The target is the plasmid mobilization relaxosome protein MobC from Acinetobacter baretiae, possibly a single domain of it.

Target sequence: MNEIVKEEPKTRKKPRREKAIKIRMTEQEHQTLLQLMQGNELATWIRETCLSLENEQKQAKKAVQQEIKPIDPTILRELNKIGVNMNQIAKAINSHNLIDRIAITQSLSTISEQLNEVLEKL

Starting binder sequence: DKLINKMSKLLKKLLEQVDKIIDKVKKNEIYILEIIFKLIKKALEIMLKSVDKKIKIFDDDDDDDDDDDDDDDEIEKALKKIMKILLKMKKS

Structure prediction before any mutation:
């Protein structure tokens, strides 16, 4: 295994991707995936999406097992407020009504303040 | 229309704030919060898409008679997941 020697030492190298698979699909499936993909390469997006899904499931399982770790109640309160504000926005987001748009704008500004509070308490 | 542009700017700001929180939560290994904020991010991205669609305006000759029901359903699903997670955390 040949390592590339650099002028400045690094503490860690990322593994090379040496495995490949071939995925056959219909033309419709291909066009659908191209519409859903994020980024410039379909293979990269597929790999990252699948690995992210497993990671999210693993994190949810860990969260259940670590329920004893307390989360600051003030963070939970802010999250609840954010959820309420987002729900109100979701109900009105497609409205052409000026009053609804003003309310959405105010709710978005309030969520910004609530996110700052969460960030500061982390 | 001036409010629509402000809504878009605010949504972009919220997404930046959520990304910062996700990075910090990952660093502190608070897995339940990481899940919650990823769902919030998804909902904000859908909201931004809806708002930006309305900004695309007078010079676009397009057929964007999209069925907006799908976007509203996805936001509602994300918010329901968030609320279920928060309810479970209250039981702790």
């Amino acid at each position: 295994m040949n390592e590339i020697v650099k002028e400045e030492p690094k503490t860690r190298k990322k593994p090379r991707r040496e495995k490949a698979i071939k995925i056959r699909m219909t033309e419709q499936e291909h066009q659908t995936l191209l519409q859903l993909m994020q980024g410039n390469e379909l293979a990269t997006w597929i790999r990252e999406t699948c690995l992210s899904l497993e990671n999210e499931q693993k994190q949810a399982k860990k969260a259940v097992q670590q329920e004893i770790k307390p989360i600051d109640p003030t963070i939970l309160r802010e999250l609840n407020k954010i959820g309420v504000n987002m729900n109100q926005i979701a109900k009105a987001i497609n409205s052409h009504n000026l009053i609804d748009r003003i309310a959405i704008t105010q709710s978005l500004s309030t969520i910004s303040e609530q996110l700052n509070e969460v960030l500061e308490k982390l | 229309d001036k409010l629509i542009n402000k809504m878009s700017k605010l949504l972009k700001k919220l997404l930046e704030q959520v990304d910062k929180i996700i990075d910090k939560v990952k660093k502190n290994e608070i897995y339940i919060l990481e899940i919650i904020f990823k769902l919030i991010k998804k909902a904000l991205e859908i909201m931004l898409k809806s708002v930006d669609k309305k900004i695309k305006i007078f010079d676009d000759d397009d057929d964007d008679d999209d069925d907006d029901d799908d976007d509203d359903d996805e936001i509602e699903k994300a918010l329901k997941k968030i609320m279920k997670i928060l309810l479970k955390m209250k039981k702790s």

Every structure and outcome here is a computed prediction, and none has been tested by experiment.

## Variant 1

Would you expect L3T, I21Q, D68Y and S92K to loosen the starting binder's hold on the target?

Result: Yes, the predicted hold is far looser.

No reliable pose emerges, so the parent's contacts are our only guide. In the binder's first helix, Leu3 rests against target Arg101 and Ile102, and Ile21 against target Leu115, Val118 and Leu119. Threonine and glutamine put polar groups into these largely greasy contacts, a likelier cost than changing binder Asp68 and Ser92, which have no steady target partners.

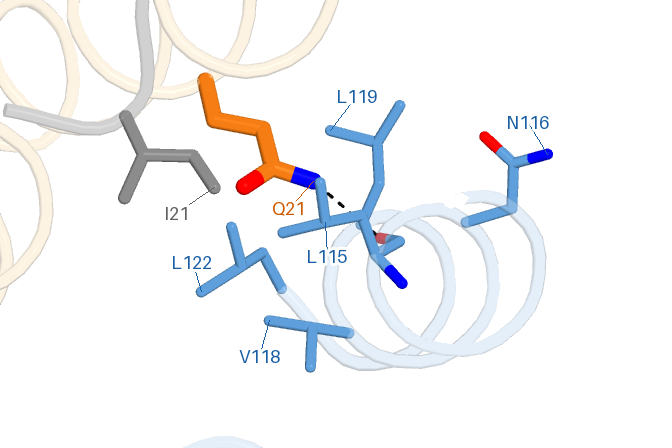
I21Q beside target Leu115, Val118 and Leu119, with the old side chain gray, the new one orange and the target's residues blue. Dashes in these pictures mark polar contacts in a single prediction; the description keeps to bonds found in a majority of the models.

## Variant 2

Is the variant with K6E, L10I, I21F and K38R going to bind the target worse?

Result: Yes, far worse by prediction.

Again, no dependable pose is found. In the parent, Lys6 and Leu10 lie against target Thr105, Leu10 also meets target Leu108, and Lys38 has no steady contact. Phenylalanine keeps binder position 21 hydrophobic but may be too bulky there. The charge reversal at 6 or the altered branching at 10 could also be responsible.

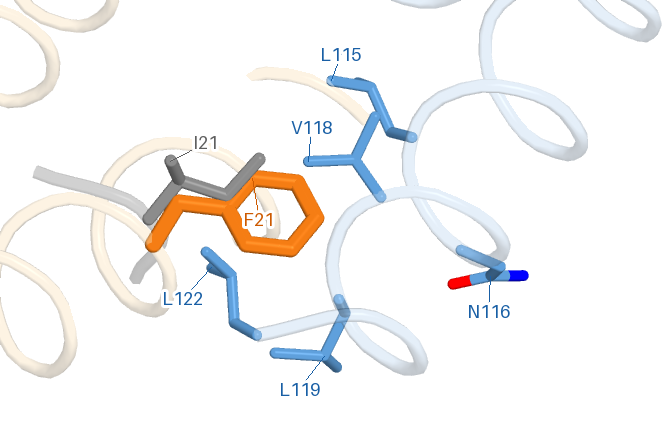
I21F beside target Leu115, Val118 and Leu119.

## Variant 3

Up, down, or flat: predicted binding after L10F, L14F, K20A and I21V?

Result: Down, and steeply.

The complex cannot be modelled with confidence. The parent's Leu14 sits among target Leu108, Ile111, Ser112 and Leu115, one helical turn from binder Leu10. Rings at both positions may crowd the helices apart, while valine at 21 offers less packing surface. Binder Lys20 only grazes target Leu119, so alanine removes little direct contact.

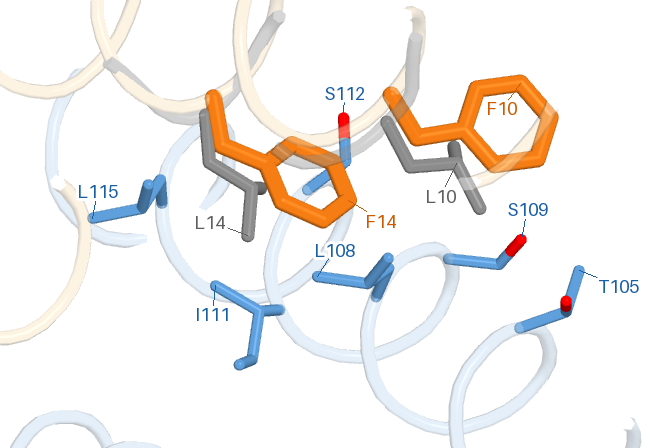
L14F and L10F near target Thr105, Leu108, Ile111, Ser112 and Leu115.

## Variant 4

Should K20F, I36M, F37M and I40G loosen the hold?

Result: Yes, they are predicted to loosen it greatly.

In the parent's second helix, Ile36 and Phe37 cover target Leu79, Phe37 also reaches target Val118, and Ile40 meets target Met86. The variant has no trustworthy pose. Glycine removes a side chain and tends to destabilize helices, making I40G a natural suspect, though the flexible methionines and the ring at 20 may contribute.

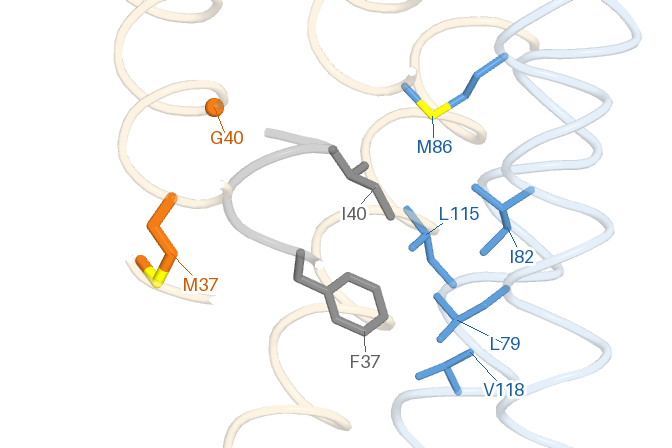
F37M and I40G, laid onto the parent's pose, near target Leu79, Ile82, Met86 and Val118.

## Variant 5

Will the variant with L14N, D68V, E76F and M89I bind worse?

Result: No, it is predicted to bind better, and it becomes the parent with all four mutations.

The binder's third helix gains contacts where acidic residues had no steady ones: Val68 meets target Asn94, and Phe76 lies against target Ala90 and Lys91. A ring can plausibly cover both alanine's methyl group and lysine's hydrocarbon stem. Binder Ile89 keeps methionine's contacts with target Ile71 and Leu76, and binder Lys20 now packs against target Leu119.

Of leucine's partners, binder Asn14 retains only target Leu115. The gains may outweigh that loss, but no single mutation can be credited.

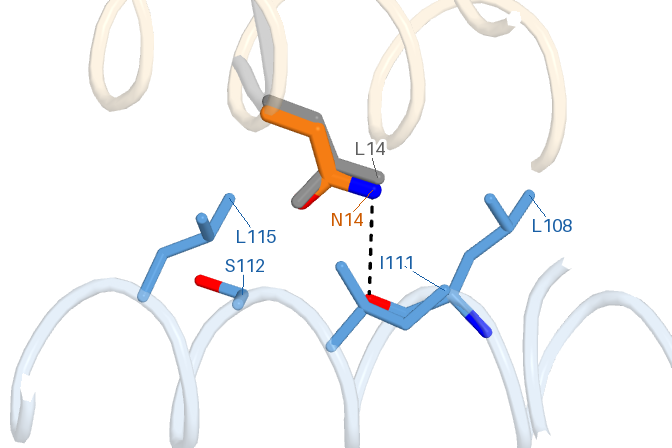
L14N beside target Leu108, Ile111, Ser112 and Leu115.

## Variant 6

Does predicted binding go up, go down or stay flat after L11E, L33E, F37M and I89L?

Result: Down, by a wide margin.

The parent's Leu11 packs against target Leu108, and its Leu33 against target Ile71 and Ile75. Glutamates here would have to shed water with no opposite charge among those partners, which may be why no convincing pose forms. The mutations at binder 37 and 89 keep hydrophobic character but change shape.

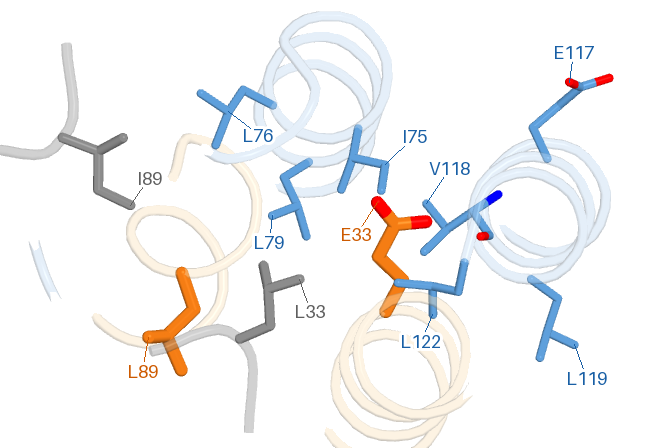
I89L and L33E, laid onto the parent's pose, near target Ile75, Leu76 and Leu79.

## Variant 7

Would you expect K13Q, K20A, L44E and M47E to weaken the binder's grip?

Result: Yes, the modelled grip is far weaker.

This variant also lacks a credible pose. The parent's Leu44 and Met47 both cover target Met86, with Met47 extending to target Ile89 and Ala90. Placing neighboring negative charges on this nonpolar patch probably costs more than losing binder Lys13's glancing touch on target Ser112 or Lys20's contact with target Leu119.

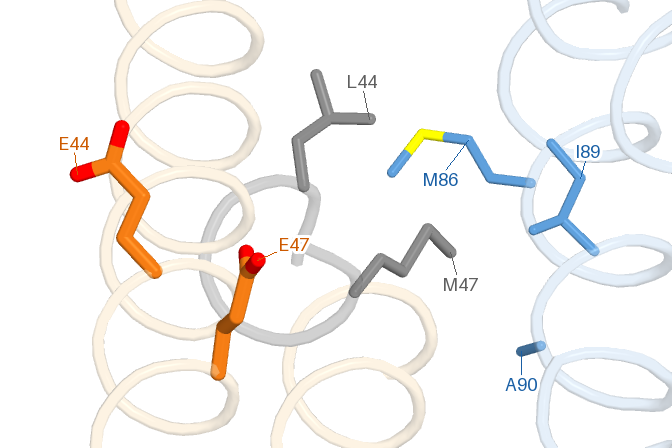
M47E and L44E, laid onto the parent's pose, near target Met86, Ile89 and Ala90.

## Variant 8

Is the variant with K24L, L33V, L79Y and I89L going to bind worse?

Result: Yes, much worse in the prediction.

The pose shifts. Binder Leu24 still meets target Leu122 but cannot make lysine's hydrogen bond to the target's Leu119 backbone. Binder Val33 loses target Ile75, and binder Leu89 loses target Ile71. Binder Tyr79 keeps target Asn87 but trades Met86 for Gly83. Its larger ring may displace the third helix, which would fit binder Phe76 losing target Ala90.

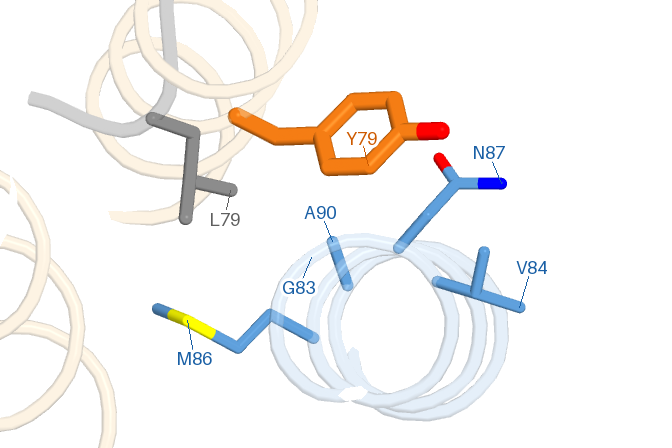
L79Y beside target Gly83, Met86, Asn87 and Ala90.

## Variant 9

Up, down, or flat: expected binding after I4W, K13T, Q17S and I89M?

Result: Flat, or nearly so, and the parent stays.

Binder Trp4 keeps the contact with target Arg101, Thr13 still just brushes target Ser112, and Met89 has the same partners as isoleucine. The shorter Ser17 stays against target Leu115 but loses glutamine's hydrogen bonds to target Ser112. Elsewhere, binder Met7 and Asn14 gain contacts while Met47, Ser50 and Lys54 lose some. Those hydrogen bonds therefore seem dispensable, or else their loss is compensated.

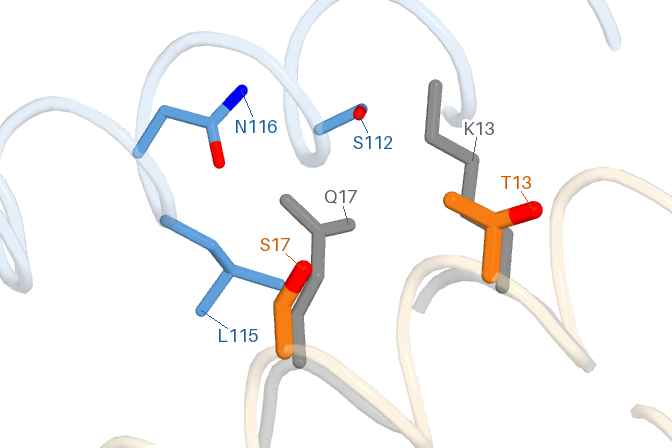
Q17S and K13T near target Ser112, Leu115 and Asn116.

## Variant 10

Do L33F, F37L, I40V and L79V loosen the hold on the target?

Result: Yes, the computed hold loosens sharply.

Binder Phe33 adds a contact with target Leu79, but binder Leu37 now scarcely reaches that residue and loses target Val118. The binder's valines at 40 and 79 keep their partners with smaller side chains, and valine is a poorer helix former. Every residue involved remains hydrophobic, which suggests that size and shape matter as well.

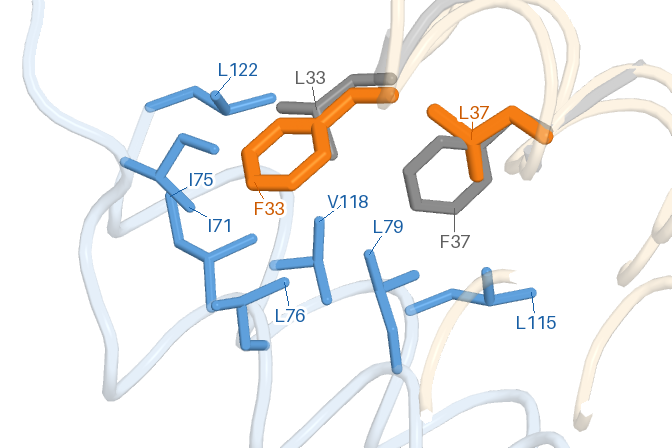
L33F and F37L near target Ile71, Ile75, Leu79 and Val118.

## Variant 11

Is binding going to be worse with D1S, K24R, I30F and F58E?

Result: No, predicted binding is better, and all four mutations pass into the new parent.

In the binder's loop, Ile30 only skims target Leu122, whereas Phe30 packs against both it and target Lys69. Binder Glu58 forms a salt bridge with target Arg101, where phenylalanine had no steady contact. Unlike the glutamates tried at 11, 33, 44 and 47, this one has a positive partner.

Binder Arg24 gives up lysine's backbone hydrogen bond but packs against target Leu119 and Leu122. Binder Ser1 makes no steady contact, Ile32 gains target Ile68, and Ser50 loses its hydrogen bond to target Asn94. The ring and the salt bridge are plausible contributors, though neither is tested alone.

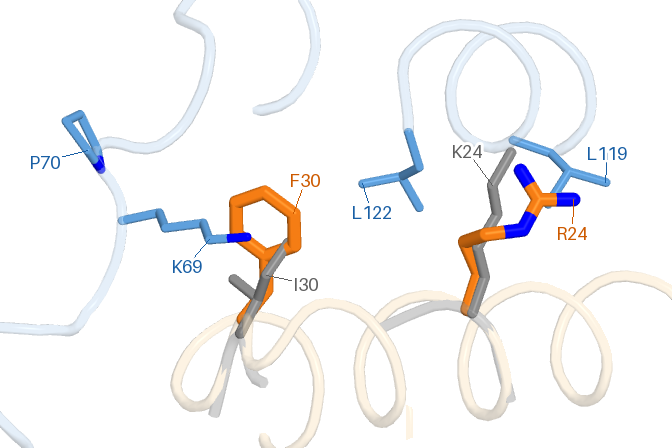
K24R and I30F near target Lys69, Pro70, Leu119 and Leu122.

## Variant 12

Which way does predicted binding move after L3T, K20F, N28E and V51Y: up, down, or nowhere?

Result: Down, a long way.

The smaller Thr3 keeps target Arg101 but loses Ile102 and Thr105. Binder Phe20 and Tyr51 find no steady partners despite their size, and binder Lys54 loses its hydrogen bond and packing with target Asn94. Binder Glu28 preserves the hydrogen bond to target Lys69, as a backbone interaction allows. The accumulated losses probably explain the drop.

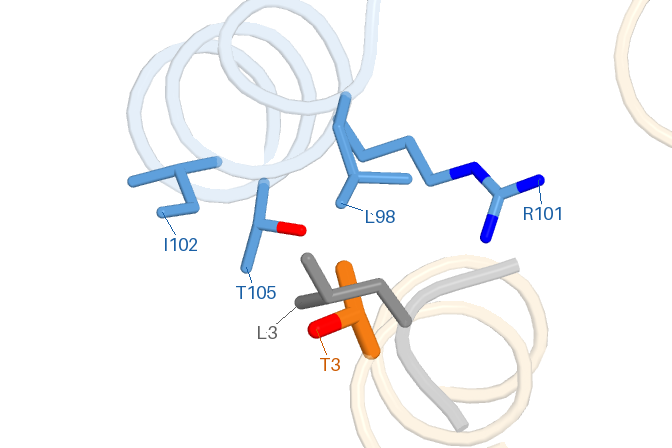
L3T beside target Leu98, Arg101, Ile102 and Thr105.

## Variant 13

Would you expect K6M, K20E, V25S and F30L to loosen this binder's hold?

Result: Yes, the predicted hold is looser.

The binder docks differently. Its Met6 meets target Leu76 instead of Thr105, and its Glu20 has no steady partner. Binder positions 25 and 30 both leave target Leu122: Leu30 lands on target Ile93, which Ser25 merely grazes. A polar residue and a smaller hydrophobe may cover Leu122 too poorly to hold the parent's arrangement.

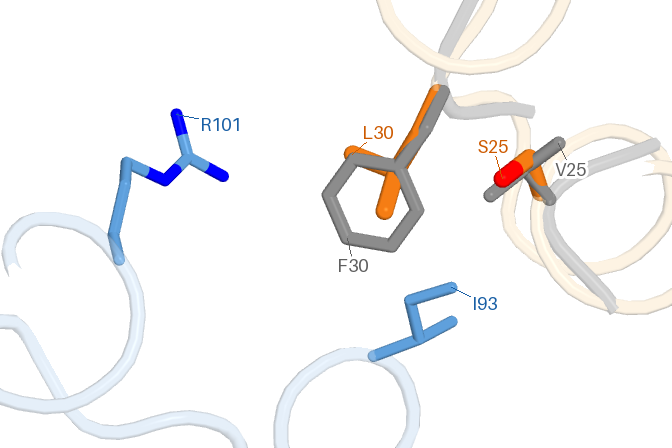
F30L and V25S, with the parent laid onto the new pose, near target Ile93 and Arg101.

## Variant 14

Is the variant with R24M, E58W, I75M and I89M a worse binder?

Result: Yes, it is predicted to be far worse.

Here too the pose changes. Binder Met24 moves from target Leu119 and Leu122 to Ala90, Ile93 and Asn94. Binder Trp58 cannot form the salt bridge, and the methionines at binder 75 and 89 lose target Ala90 and Leu76, respectively. Since I89M is tolerated in variant 9, suspicion falls more on the other mutations.

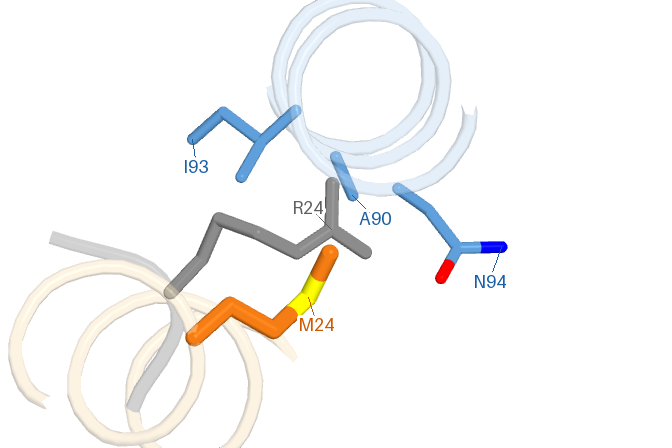
R24M, with the parent laid onto the new pose, near target Ala90, Ile93 and Asn94.

## Variant 15

Up, down, or flat: modelled binding after M7F, I21M, I75A and F76P?

Result: Down, heavily.

Binder Phe7 adds target Thr105 to methionine's partners, and Met21 keeps all of isoleucine's. However, binder Ala75 hardly reaches target Ala90, and binder Pro76 loses target Lys91. Proline lacks the backbone hydrogen a helix uses for bonding, so it may also distort the third helix. Binder Leu3, Ile4 and Lys20 lose contacts too.

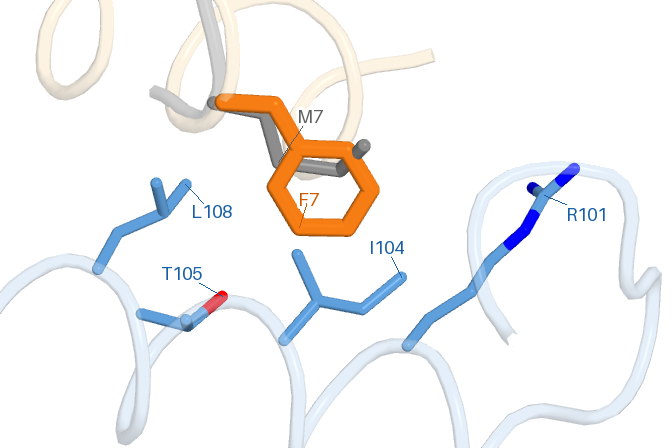
M7F, with the parent laid onto the new pose, near target Arg101, Ile104, Thr105 and Leu108.

## Variant 16

Should I4N, I40F, I75W and I89F slacken the binder's grip?

Result: Yes, the grip is predicted to weaken.

Locally, much looks promising. Binder Asn4 hydrogen-bonds to target Arg101, and binder Phe40 reaches beyond target Met86 to Ile82, Ile111 and Leu115. Binder Trp75 adds target Ile89, and binder Phe89 adds target Ile71. Against that, binder Ile32 loses target Ile71, and binder Lys54 loses target Asn94. The rings may introduce strain, but the contacts alone do not explain the decline.

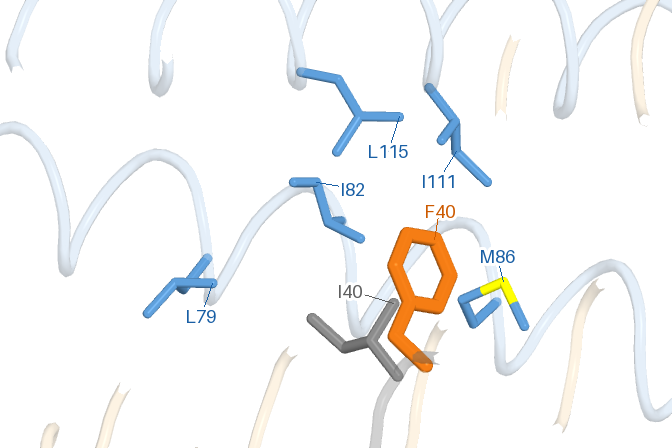
I40F among target Leu79, Ile82, Met86, Ile111 and Leu115.

## Variant 17

Is the variant with I4E, R24I, I36L and I75R going to bind worse?

Result: Yes, worse by prediction.

The binder takes a different pose. Its Glu4 leaves target Arg101 for Ile71, its Ile24 moves to target Ile93, and its Leu36 trades target Leu79 for Leu108. Binder Arg75 has no steady contact, and its charge seems ill-suited to covering target Ala90. With the whole binder repositioned, no single cause stands out.

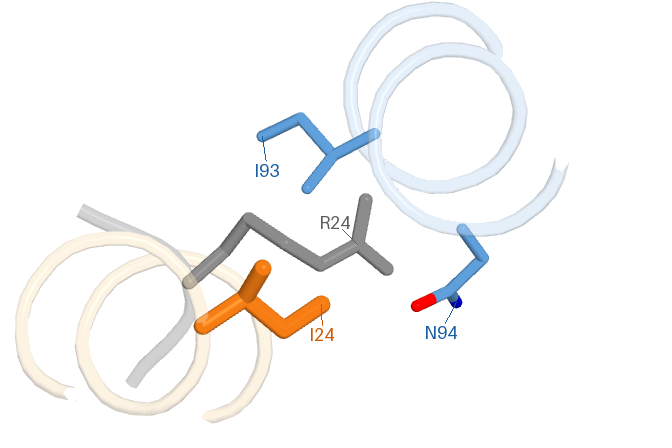
R24I, with the parent laid onto the new pose, near target Ile93 and Asn94.

## What the predictions favor

The best design overall is variant 11, which adds D1S, K24R, I30F and F58E to variant 5's L14N, D68V, E76F and M89I. It is predicted to bind better than the starting design, with a confidently modelled interface.

Final binder sequence: SKLINKMSKLLKKNLEQVDKIIDRVKKNEFYILEIIFKLIKKALEIMLKSVDKKIKIEDDDDDDDDDVDDDDDEIFKALKKIMKILLKIKKS

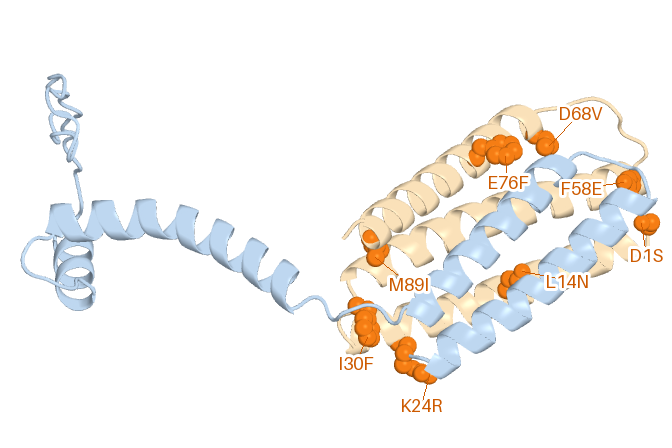
The final complex, with the target pale blue, the binder pale orange and the side chains that differ from the start as orange spheres.

Because mutations always come in groups, preferences at single positions are inferences. The predictions favor a broad hydrophobic face spread over three binder helices. In the first, Leu3, Met7, Leu10, Leu11, Val18, Ile21 and Val25 follow the target from Arg101 to Leu122. In the second, Leu33, Ile36, Phe37, Ile40, Leu44 and Met47 cover target Ile71, Ile75, Leu79, Met86 and Ile89. The third is best served by medium aliphatic side chains at binder 75, 79, 86 and 89.

Around this core, the favored design has aromatic rings at binder 30 and 76, an acid at 58 facing target Arg101, and long basic side chains at 24 and 54, against target Leu122 and Asn94, respectively. Binder positions 4, 13, 14 and 17 appear more forgiving.

The predictions argue against unpaired charges on the hydrophobic face, glycine or proline in the contacting helices, and shrinking or enlarging several core side chains at once. Every variant that replaces binder Ile21 or Phe37 is predicted to fare far worse, so both are best kept.